# Walking a VH/VL binder across the helical face of VapC9

The target is VapC9, a PIN-like domain-containing protein from Archaea; PIN domains are best known as nucleases. The binder is an antibody Fv, a paired VH and VL. Residues are numbered sequentially along each chain, and any residue without a VH or VL tag belongs to the target. All structures and binding outcomes here are computed, not measured, and may be mistaken.

Target sequence: MGPSRADPMVSVLVDACGWVSLIDAGLNLDISLNEVVGMADLKITAGVKGELDALSETRGGLLLDLLYSRSEVIDSEHGHTDDALLALATQNRWPVLTVDRVLKKRLVESGCSYIEVTSGPSLRMVEA

The site runs from W19 to R70, across helices and the loops between them. Its greasy surface includes I23, L27, L29, L62, L63 and L66. Around it lie acidic residues (D24, D30, D53, E57, D65), basic R59 and R70, and exposed loop backbone near G26 and G60.

Starting binder: VH: EVQLLESGGDLIQPGGSLRLSCAASGVTSDGHISSWVRQAPGKGLEWVSIIPPFVNPRYADSVKGRFTISRDNSKNTLYLQMHSLRAEDTAVYYCARHDLRSDAFVWGKGTTVTVSS VL: DIVMTQSPSFLSASVGDRVTITCRASQGIYKNLAWYQQKPGKAPKLLIQAASTLQSGVPSRFSGSGSGTEFTLTISSLQPEDFATYYCQQQRNFSLTFGQGTKVEIK

The two are predicted to dock like this:
């Protein structure tokens, strides 16, 4: 369902801390992203998936299963999670959903956008 | 605070069809996980079907091909379309809706389906 | 599907007793397990979410523990209003399977 080929989908890389922050804020991933970027094509790296699997003891399995159902798991040349996210964001010009201050700084320095969780609560795109 | 009310339960013959409805009040309608659970007389709870937002529904093996879960977000209503009903489908059917804040399901009061010749 | 197995199926106890119900999953589900109480003619009531998180309004005599494949619901001092059937439910994936239930009777 949803928009067809008439609307461009925006690919969004999802960092584990970004997803956790969004859930802790009581936001729905799909609804919140739609308000910021429209139709979103969600991507997670194998490293992020590993971090999320480790967190399932504390964050509810259904919300994780929904994320996995909606996401493409993509490979990266980099072993380190933040390096993989930065490389993919830089190569493809994809925004990253994250709240990690160090990664945000690296993204901005590389001309990349990020999406963060605000105190509203809501999501906000910070464009490069 | 969400409230769920099921309807459409009835007495029906084997092979018949029936559509259950679950009206939700006090909620926004999009982006929620919804489910049907049933309980046969004197038996335990059995998961029947689930419809997450934006992804395909899932079904228990016992009802695949016979039951279809759907929703109409404009009416804030969840449906269970049942075909080829069997005696073993006799049960109280509950709808359940995932509440994002509590990460838990809110349950309706149930509607009774009896399949008997 | 993840198969959930409860034991015992039936339990008779006196007011004040400590009651323990166990639930086993056929595969690891981390802490993605809920416990429900159901009285005749009523919808199930959530007692515990995420294996150990007690829900608002649920008496503190109820507690849950476990992770992975083994889970326990404990009632520290059984009260007359605790007569009910108790169910575990896995919430690791969308198949949402339940245990068979444990009927608790008060002597």
């Amino acid at each position: 369902m949803g928009p067809s080929r008439a609307d461009p989908m925006v690919s969004v890389l999802v960092d584990a801390c970004g997803w956790v922050s969004l859930i802790d804020a009581g936001l729905n991933l799909d609804i919140s992203l739609n308000e910021v970027v429209g139709m979103a094509d969600l991507k997670i790296t194998a490293g992020v998936k590993g971090e999320l699997d480790a967190l399932s003891e504390t964050r509810g399995g259904l919300l994780l299963d929904l994320l996995y159902s909606r996401s493409e798991v993509i490979d990266s040349e980099h072993g380190h999670t933040d390096d993989a996210l930065l490389a993919l964001a830089t190569q493809n010009r994809w925004p990253v959903l994250t709240v990690d201050r160090v990664l945000k700084k690296r993204l901005v320095e590389s001309g990349c956008s990020y999406i963060e969780v605000t105190s509203g609560p809501s999501l906000r795109m910070v464009e490069a | 605070e969400v409230q769920l009310l099921e309807s459409g339960g009835d007495l029906i013959q084997p092979g018949g069809s029936l559509r259950l409805s679950c009206a939700a009040s006090g909620v926004t309608s999009d982006g929620h996980i919804s489910s049907w659970v049933r309980q046969a007389p004197g038996k335990g709870l059995e998961w029947v079907s689930i419809i997450p937002p934006f992804v395909n529904p899932r079904y228990a093996d016992s009802v695949k091909g016979r039951f279809t879960i759907s929703r109409d977000n404009s009416k804030n209503t969840l449906y269970l379309q049942m075909h080829s009903l069997r005696a073993e489908d006799t049960a109280v059917y509950y709808c359940a809706r995932h509440d994002l804040r509590s990460d838990a399901f809110v349950w309706g009061k149930g509607t009774t389906v009896t399949v008997s010749s | 599907d993840i198969v959930m197995t409860q034991s015992p199926s039936f339990l008779s106890a006196s007011v004040g007793d400590r009651v323990t119900i166990t639930c086993r999953a056929s595969q690891g589900i981390y802490k993605n397990l809920a416990w429900y109480q159901q009285k005749p003619g009523k919808a199930p009531k959530l007692l515990i979410q995420a294996a150990s998180t007690l829900q608002s309004g649920v008496p503190s005599r109820f507690s849950g523990s476990g992770s992975g494949t083994e889970f326990t619901l404990t009632i520290s001092s059984l009260q007359p209003e605790d007569f009910a059937t108790y169910y575990c439910q896995q919430q690791r994936n969308f198949s949402l399977t339940f245990g068979q239930g444990t009927k608790v009777e008060i002597k």

In the starting pose, VH reaches I23 to L29 and VL covers S56 to L66, with both chains meeting L62. Each design below edits the best binder so far, called the parent.

## 1. VH G31N

G31 sits in CDR-H1. With no side chain, it offers only a backbone hydrogen bond to N28. Against the parent, G31N likely wins on binding, and by a wide margin, so it becomes the new parent. The N31 side chain hydrogen-bonds to the backbones of I23 and L27 and packs against G26. Nearby, VH F54 leaves D30 for N28 and L29. A plausible reason is that a small polar side chain can satisfy exposed loop backbone that glycine cannot.

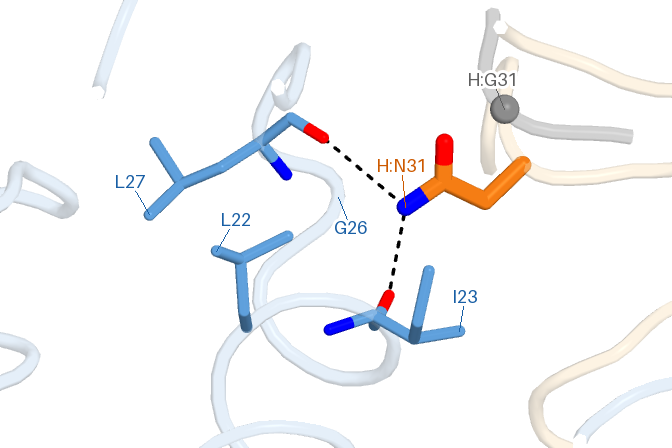
Close-up of VH G31N with target residues I23, G26 and L27, the old binder laid onto the new pose; old side chain gray, new one orange, target residues blue. These views use one predicted model apiece and draw its polar contacts as dashes; the text counts only contacts that most of the models share.

## 2. VH S29F, VH R58Y and VL N32D

In CDR-H1, S29 only grazes G26. In CDR-H2, R58 has no lasting contact. In CDR-L1, the N32 side chain hydrogen-bonds to the backbone of S56. When the three edits are introduced, the complex with the target is predicted to be much weaker, and the parent stays. F29 finds no lasting contact, Y58 just brushes S69, and D32 bonds to the backbone of G61 instead. VH N31 also loses its bonds to I23 and L27. The likely cost is that loop contact, though the edits cannot be separated here.

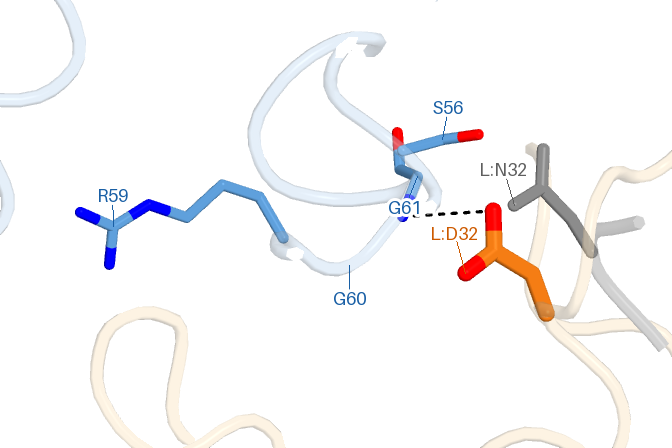
Close-up of VL N32D with target residues S56, R59, G60 and G61.

## 3. VL N32D

This design tests the CDR-L1 edit alone, on the same parent, where the N32 side chain bonds to the backbone of S56. Binding to the target is what we examine in the N32D variant, and the predicted result is a loss relative to the parent, which stays in place. The D32 side chain bonds to the backbone of G61. One hydrogen bond is simply exchanged for another, so the contacts do not explain the drop.

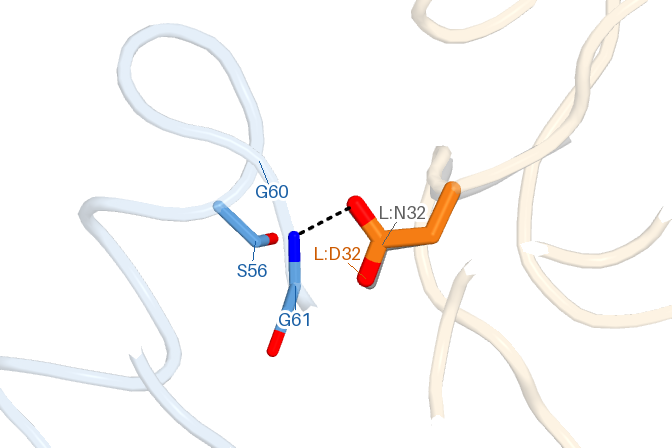
Close-up of VL N32D with target residues S56, G60 and G61.

## 4. VH F54V, VH V55W and VL R92N

F54, in CDR-H2, packs against I23, N28, L29 and L66, and its backbone bonds to R70. Its neighbor V55 packs against L66 and R70. In CDR-L3, R92 forms a salt bridge with D53, although K49 lies close by with the same charge. Should the binder carry all three edits, its affinity for the target is expected to fall sharply; the parent stays. The model cannot place this complex reliably, so no new contacts can be read. One inference is that valine is too small to cover the surface F54 filled, while asparagine lacks the charge to pair with D53.

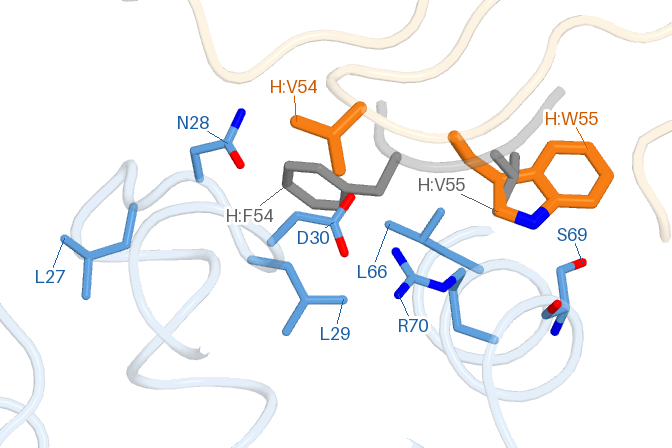
Close-up of VH F54V and V55W with target residues N28, L29, L66 and R70, the variant laid onto the earlier design's pose.

## 5. VH F54W, VH R101A, VH D103E and VL N32D

F54 has the contacts just described. In CDR-H3, the R101 side chain bonds to the backbone of D24 and packs against D24, while its backbone bonds to R59. D103 packs against R59, and VL N32 bonds to the backbone of S56. If we introduce these four edits together, what we should see is tighter binding, and the result is the new parent. W54 keeps its greasy contacts, adds W19 and D30, and hydrogen-bonds to N28. E103 gains a salt bridge with R59 and a side-chain bond to the backbone of G60. A101 keeps only the backbone bond to R59, and D32 bonds to G61's backbone. The larger aromatic ring and the new charge pair may outweigh what R101 gives up, but the edits share any credit.

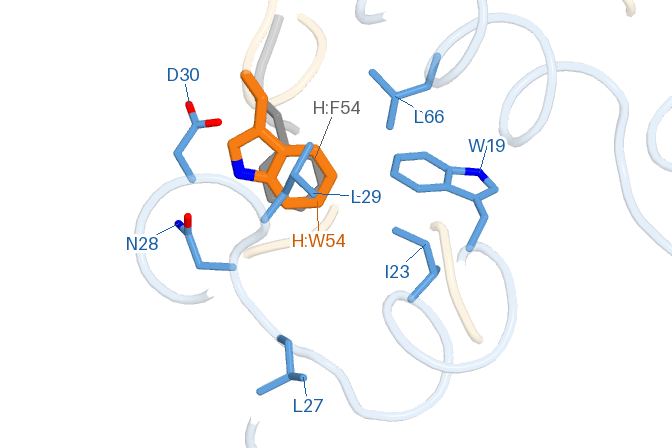
Close-up of VH F54W with target residues W19, I23, N28, L29, D30 and L66.

## 6. VH H98Y

H98, in CDR-H3, packs against L62, near the center of the interface. H98Y likely disfavors complex formation, and strongly, so the parent stays. No dependable pose emerges, leaving no new contacts to compare. Tyrosine is bulkier than histidine and may fit poorly in this version of the loop, but that is only a guess.

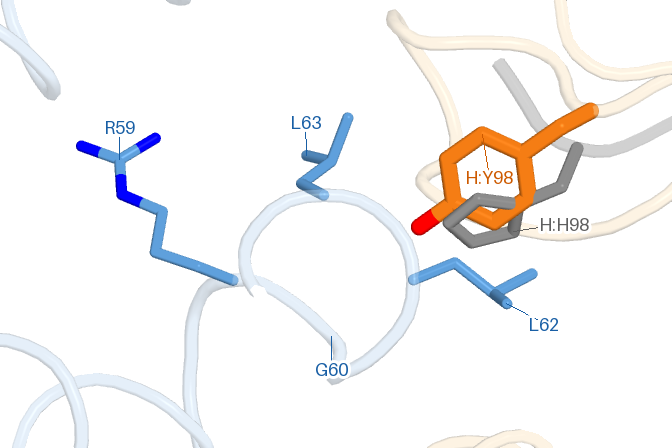
Close-up of VH H98Y with target residues R59, G60, L62 and L63.

## 7. VH A101Y

A101 touches the target only through its backbone, which bonds to R59. Against the parent, A101Y likely loses on binding by a wide margin, and the parent stays. Y101 does gain contacts of its own: its side chain bonds to the backbone of I23 and packs against I23 and G26. Meanwhile, VH W54 loses its bond to N28, L100 leaves I23, and E103 loses its salt bridge with R59. The bulky ring probably disturbs its neighbors more than its own contacts repay.

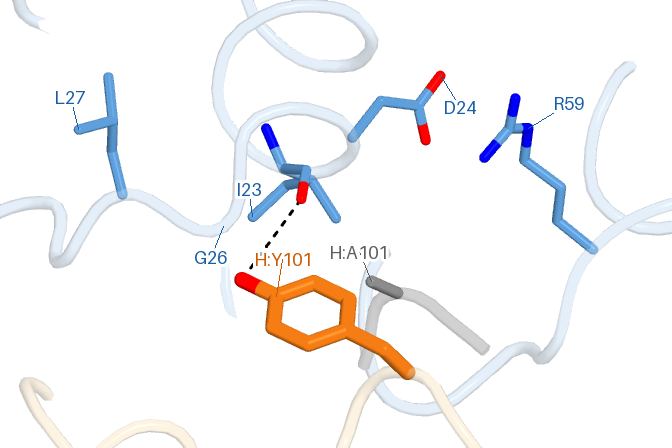
Close-up of VH A101Y with target residues I23, D24, G26 and R59.

## 8. VH I33L, VH H98G, VH E103N and VL Y30G

I33 and H98 both pack against L62. E103 pairs with R59 and bonds to the backbone of G60. VL Y30 packs against D53 and S56. When the four edits are introduced, the complex with the target is predicted to be much weaker, so the parent stays. L33 still meets L62, and N103 packs against G60 and L62, but G98 and G30 have no lasting contact. W54 also loses W19, D30 and its bond to N28. Removing two side chains and one charge likely strips away too much contact, though no single edit can be blamed.

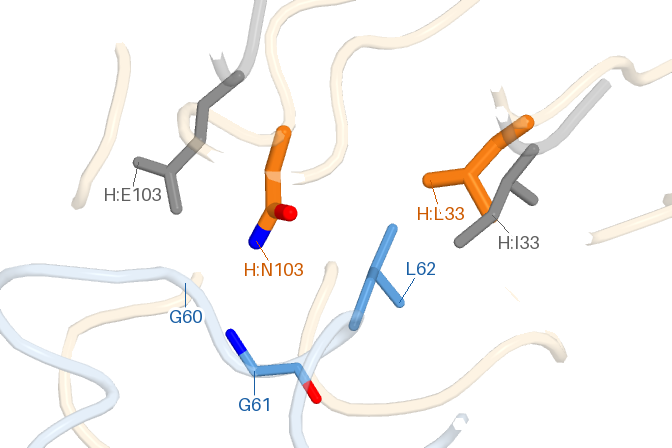
Close-up of VH E103N and I33L with target residues G60, G61 and L62, the old binder laid onto the new pose.

## 9. VL D32N, VL R92S and VL F94Y

The D32 side chain bonds to the backbone of G61. R92 forms a salt bridge with D53 and hydrogen-bonds to S56. F94 packs against L62, D65 and L66, and its backbone bonds to D65. Binding to the target is what we examine in this triple variant, and the predicted result is a large loss relative to the parent, which remains. No reliable pose is available. Serine cannot replace arginine's charge opposite D53, which may be part of the problem.

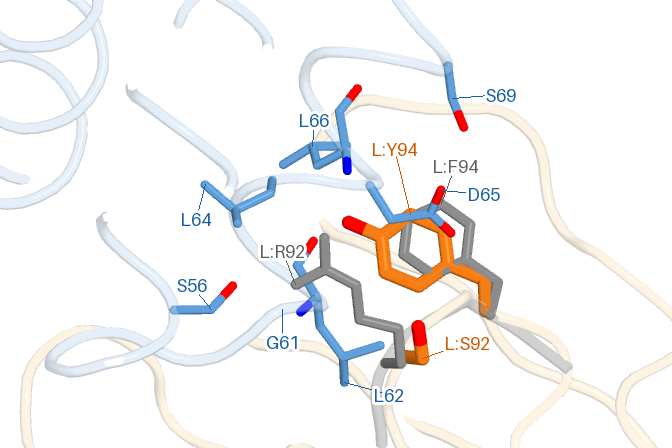
Close-up of VL F94Y and R92S with target residues S56, L62, D65 and L66, the variant laid onto the earlier design's pose.

## 10. VH L100V

L100, in CDR-H3, packs against I23, L63 and L66, and its backbone bonds to R59. Should the binder carry L100V, its affinity for the target is expected to fall sharply; the parent stays. V100 keeps only I23. Around it, W54's bond to N28, H98's packing on L62 and E103's salt bridge also disappear. Valine is shorter than leucine, so it probably cannot span the same greasy patch.

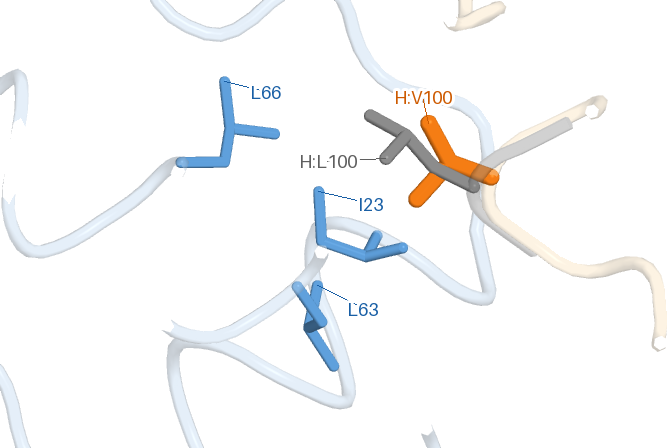
Close-up of VH L100V with target residues I23, L63 and L66.

## 11. VH R58Y

In this parent, R58 in CDR-H2 hydrogen-bonds to S69. If we introduce R58Y, what we should see is steady binding, about level with the parent, which is kept. Y58 also bonds to S69. Elsewhere, VL Y30 gains a bond to D53 while VH W54 loses one to N28. Both side chains are polar enough to serve S69, which fits the even result.

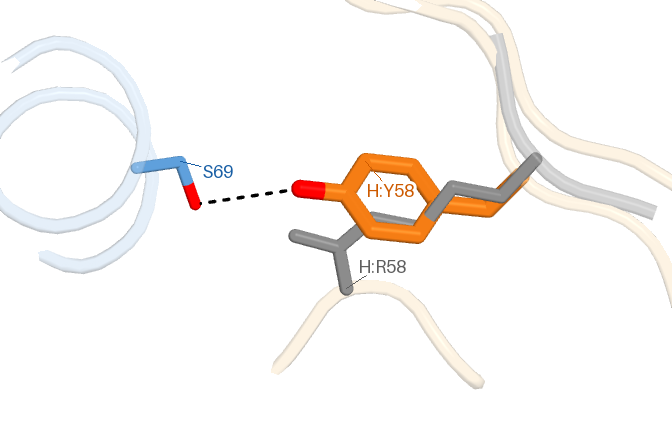
Close-up of VH R58Y with target residue S69.

## 12. VH E103R, VL R92F, VL F94Y and VL L96F

E103 pairs with R59, R92 pairs with D53, F94 covers L62, D65 and L66, and L96 packs against L62. Together, these edits likely disfavor complex formation, and strongly, so the parent stays. The new pose is too uncertain to read. Charge offers a reasonable inference: E103R sets positive against positive R59, while R92F leaves D53 without its partner.

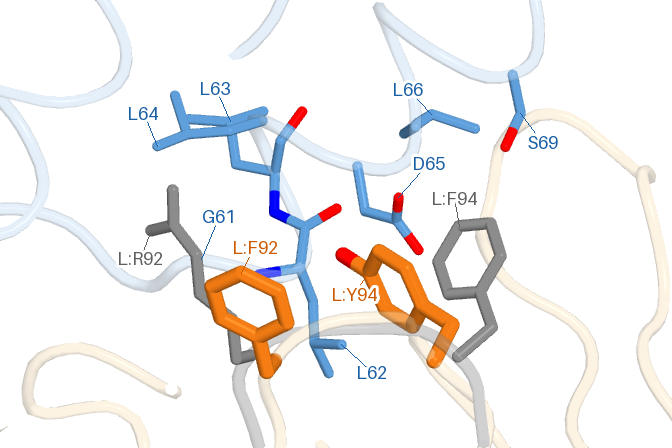
Close-up of VL R92F and F94Y with target residues L62, L63, D65 and L66, the variant laid onto the earlier design's pose.

## 13. VH P52S, VH W54P and VL Y30H

P52 only skims L66. W54 covers W19, I23, N28, L29, D30 and L66, and Y30 packs against D53 and S56. Against the parent, this trio likely loses on binding by a wide margin, and the parent stays. Again, no trustworthy pose shows what replaces the old contacts. Proline lacks tryptophan's broad aromatic surface, a likely contributor.

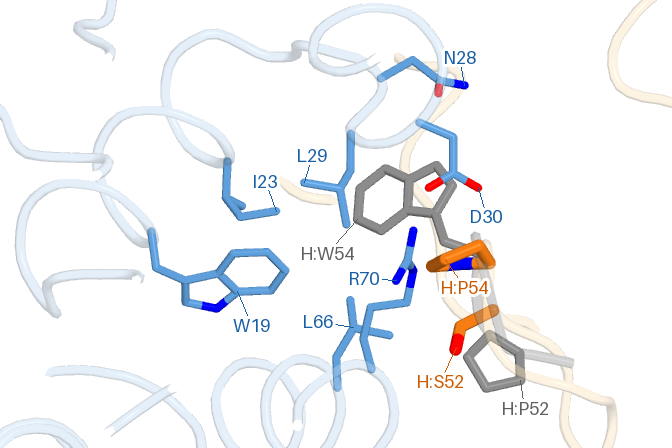
Close-up of VH W54P and P52S with target residues W19, I23, N28, L29, D30 and L66, the variant laid onto the earlier design's pose.

## 14. VH H98Y, VH A101R and VH A104I

H98 packs against L62, A101 offers its backbone bond to R59, and A104 has no lasting contact. When the three edits are introduced, the complex with the target is predicted to be tighter, and this design becomes the parent. Y98 still packs against L62, now joined by VH F105. R101 packs against I23 and D24, and its side chain bonds to the backbone of D24; I104 still touches nothing. Positive R101 beside acidic D24 is a sensible source of gain, but the three edits are not separated.

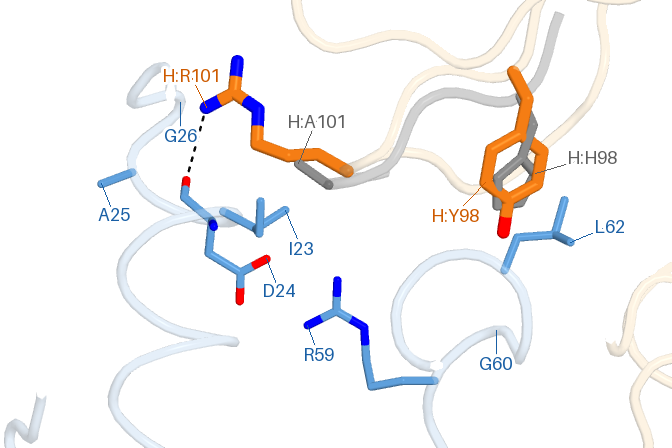
Close-up of VH H98Y and A101R with target residues I23, D24, G26, R59 and L62.

## What this target wants from a binder

The last design is the best overall, with a large predicted gain over the start.

Final binder: VH: EVQLLESGGDLIQPGGSLRLSCAASGVTSDNHISSWVRQAPGKGLEWVSIIPPWVNPRYADSVKGRFTISRDNSKNTLYLQMHSLRAEDTAVYYCARYDLRSEIFVWGKGTTVTVSS VL: DIVMTQSPSFLSASVGDRVTITCRASQGIYKDLAWYQQKPGKAPKLLIQAASTLQSGVPSRFSGSGSGTEFTLTISSLQPEDFATYYCQQQRNFSLTFGQGTKVEIK

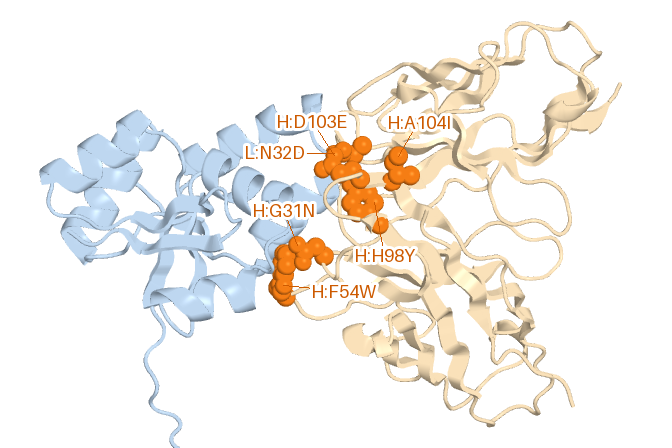
The whole final complex, target pale blue and binder pale orange, with side chains that differ from the start shown as orange spheres.

The predictions favor a greasy core ringed by matched charges. At VH 31, they favor asparagine, whose side chain reaches loop backbone. At VH 54, they favor a large aromatic; valine and proline both fare badly, though always alongside other edits. VH 100 wants leucine, since valine alone is predicted to cost much.

Charge should oppose charge: acid at VH 103 facing R59, and arginine at VL 92 facing D53. Every design that replaces R92 is predicted to lose, but never as a lone edit. VL F94 is best kept, with the same caveat.

Some positions depend on their surroundings. VH 101 accepts arginine or alanine in successful designs, but not tyrosine. VH H98Y loses alone yet appears in the final design beside R101 and I104. VL N32D loses alone, then sits in a winning combination. VH 58 tolerates arginine or tyrosine. Avoid shrinking the greasy contacts or reversing the charges, and retest a failed edit when its neighbors change.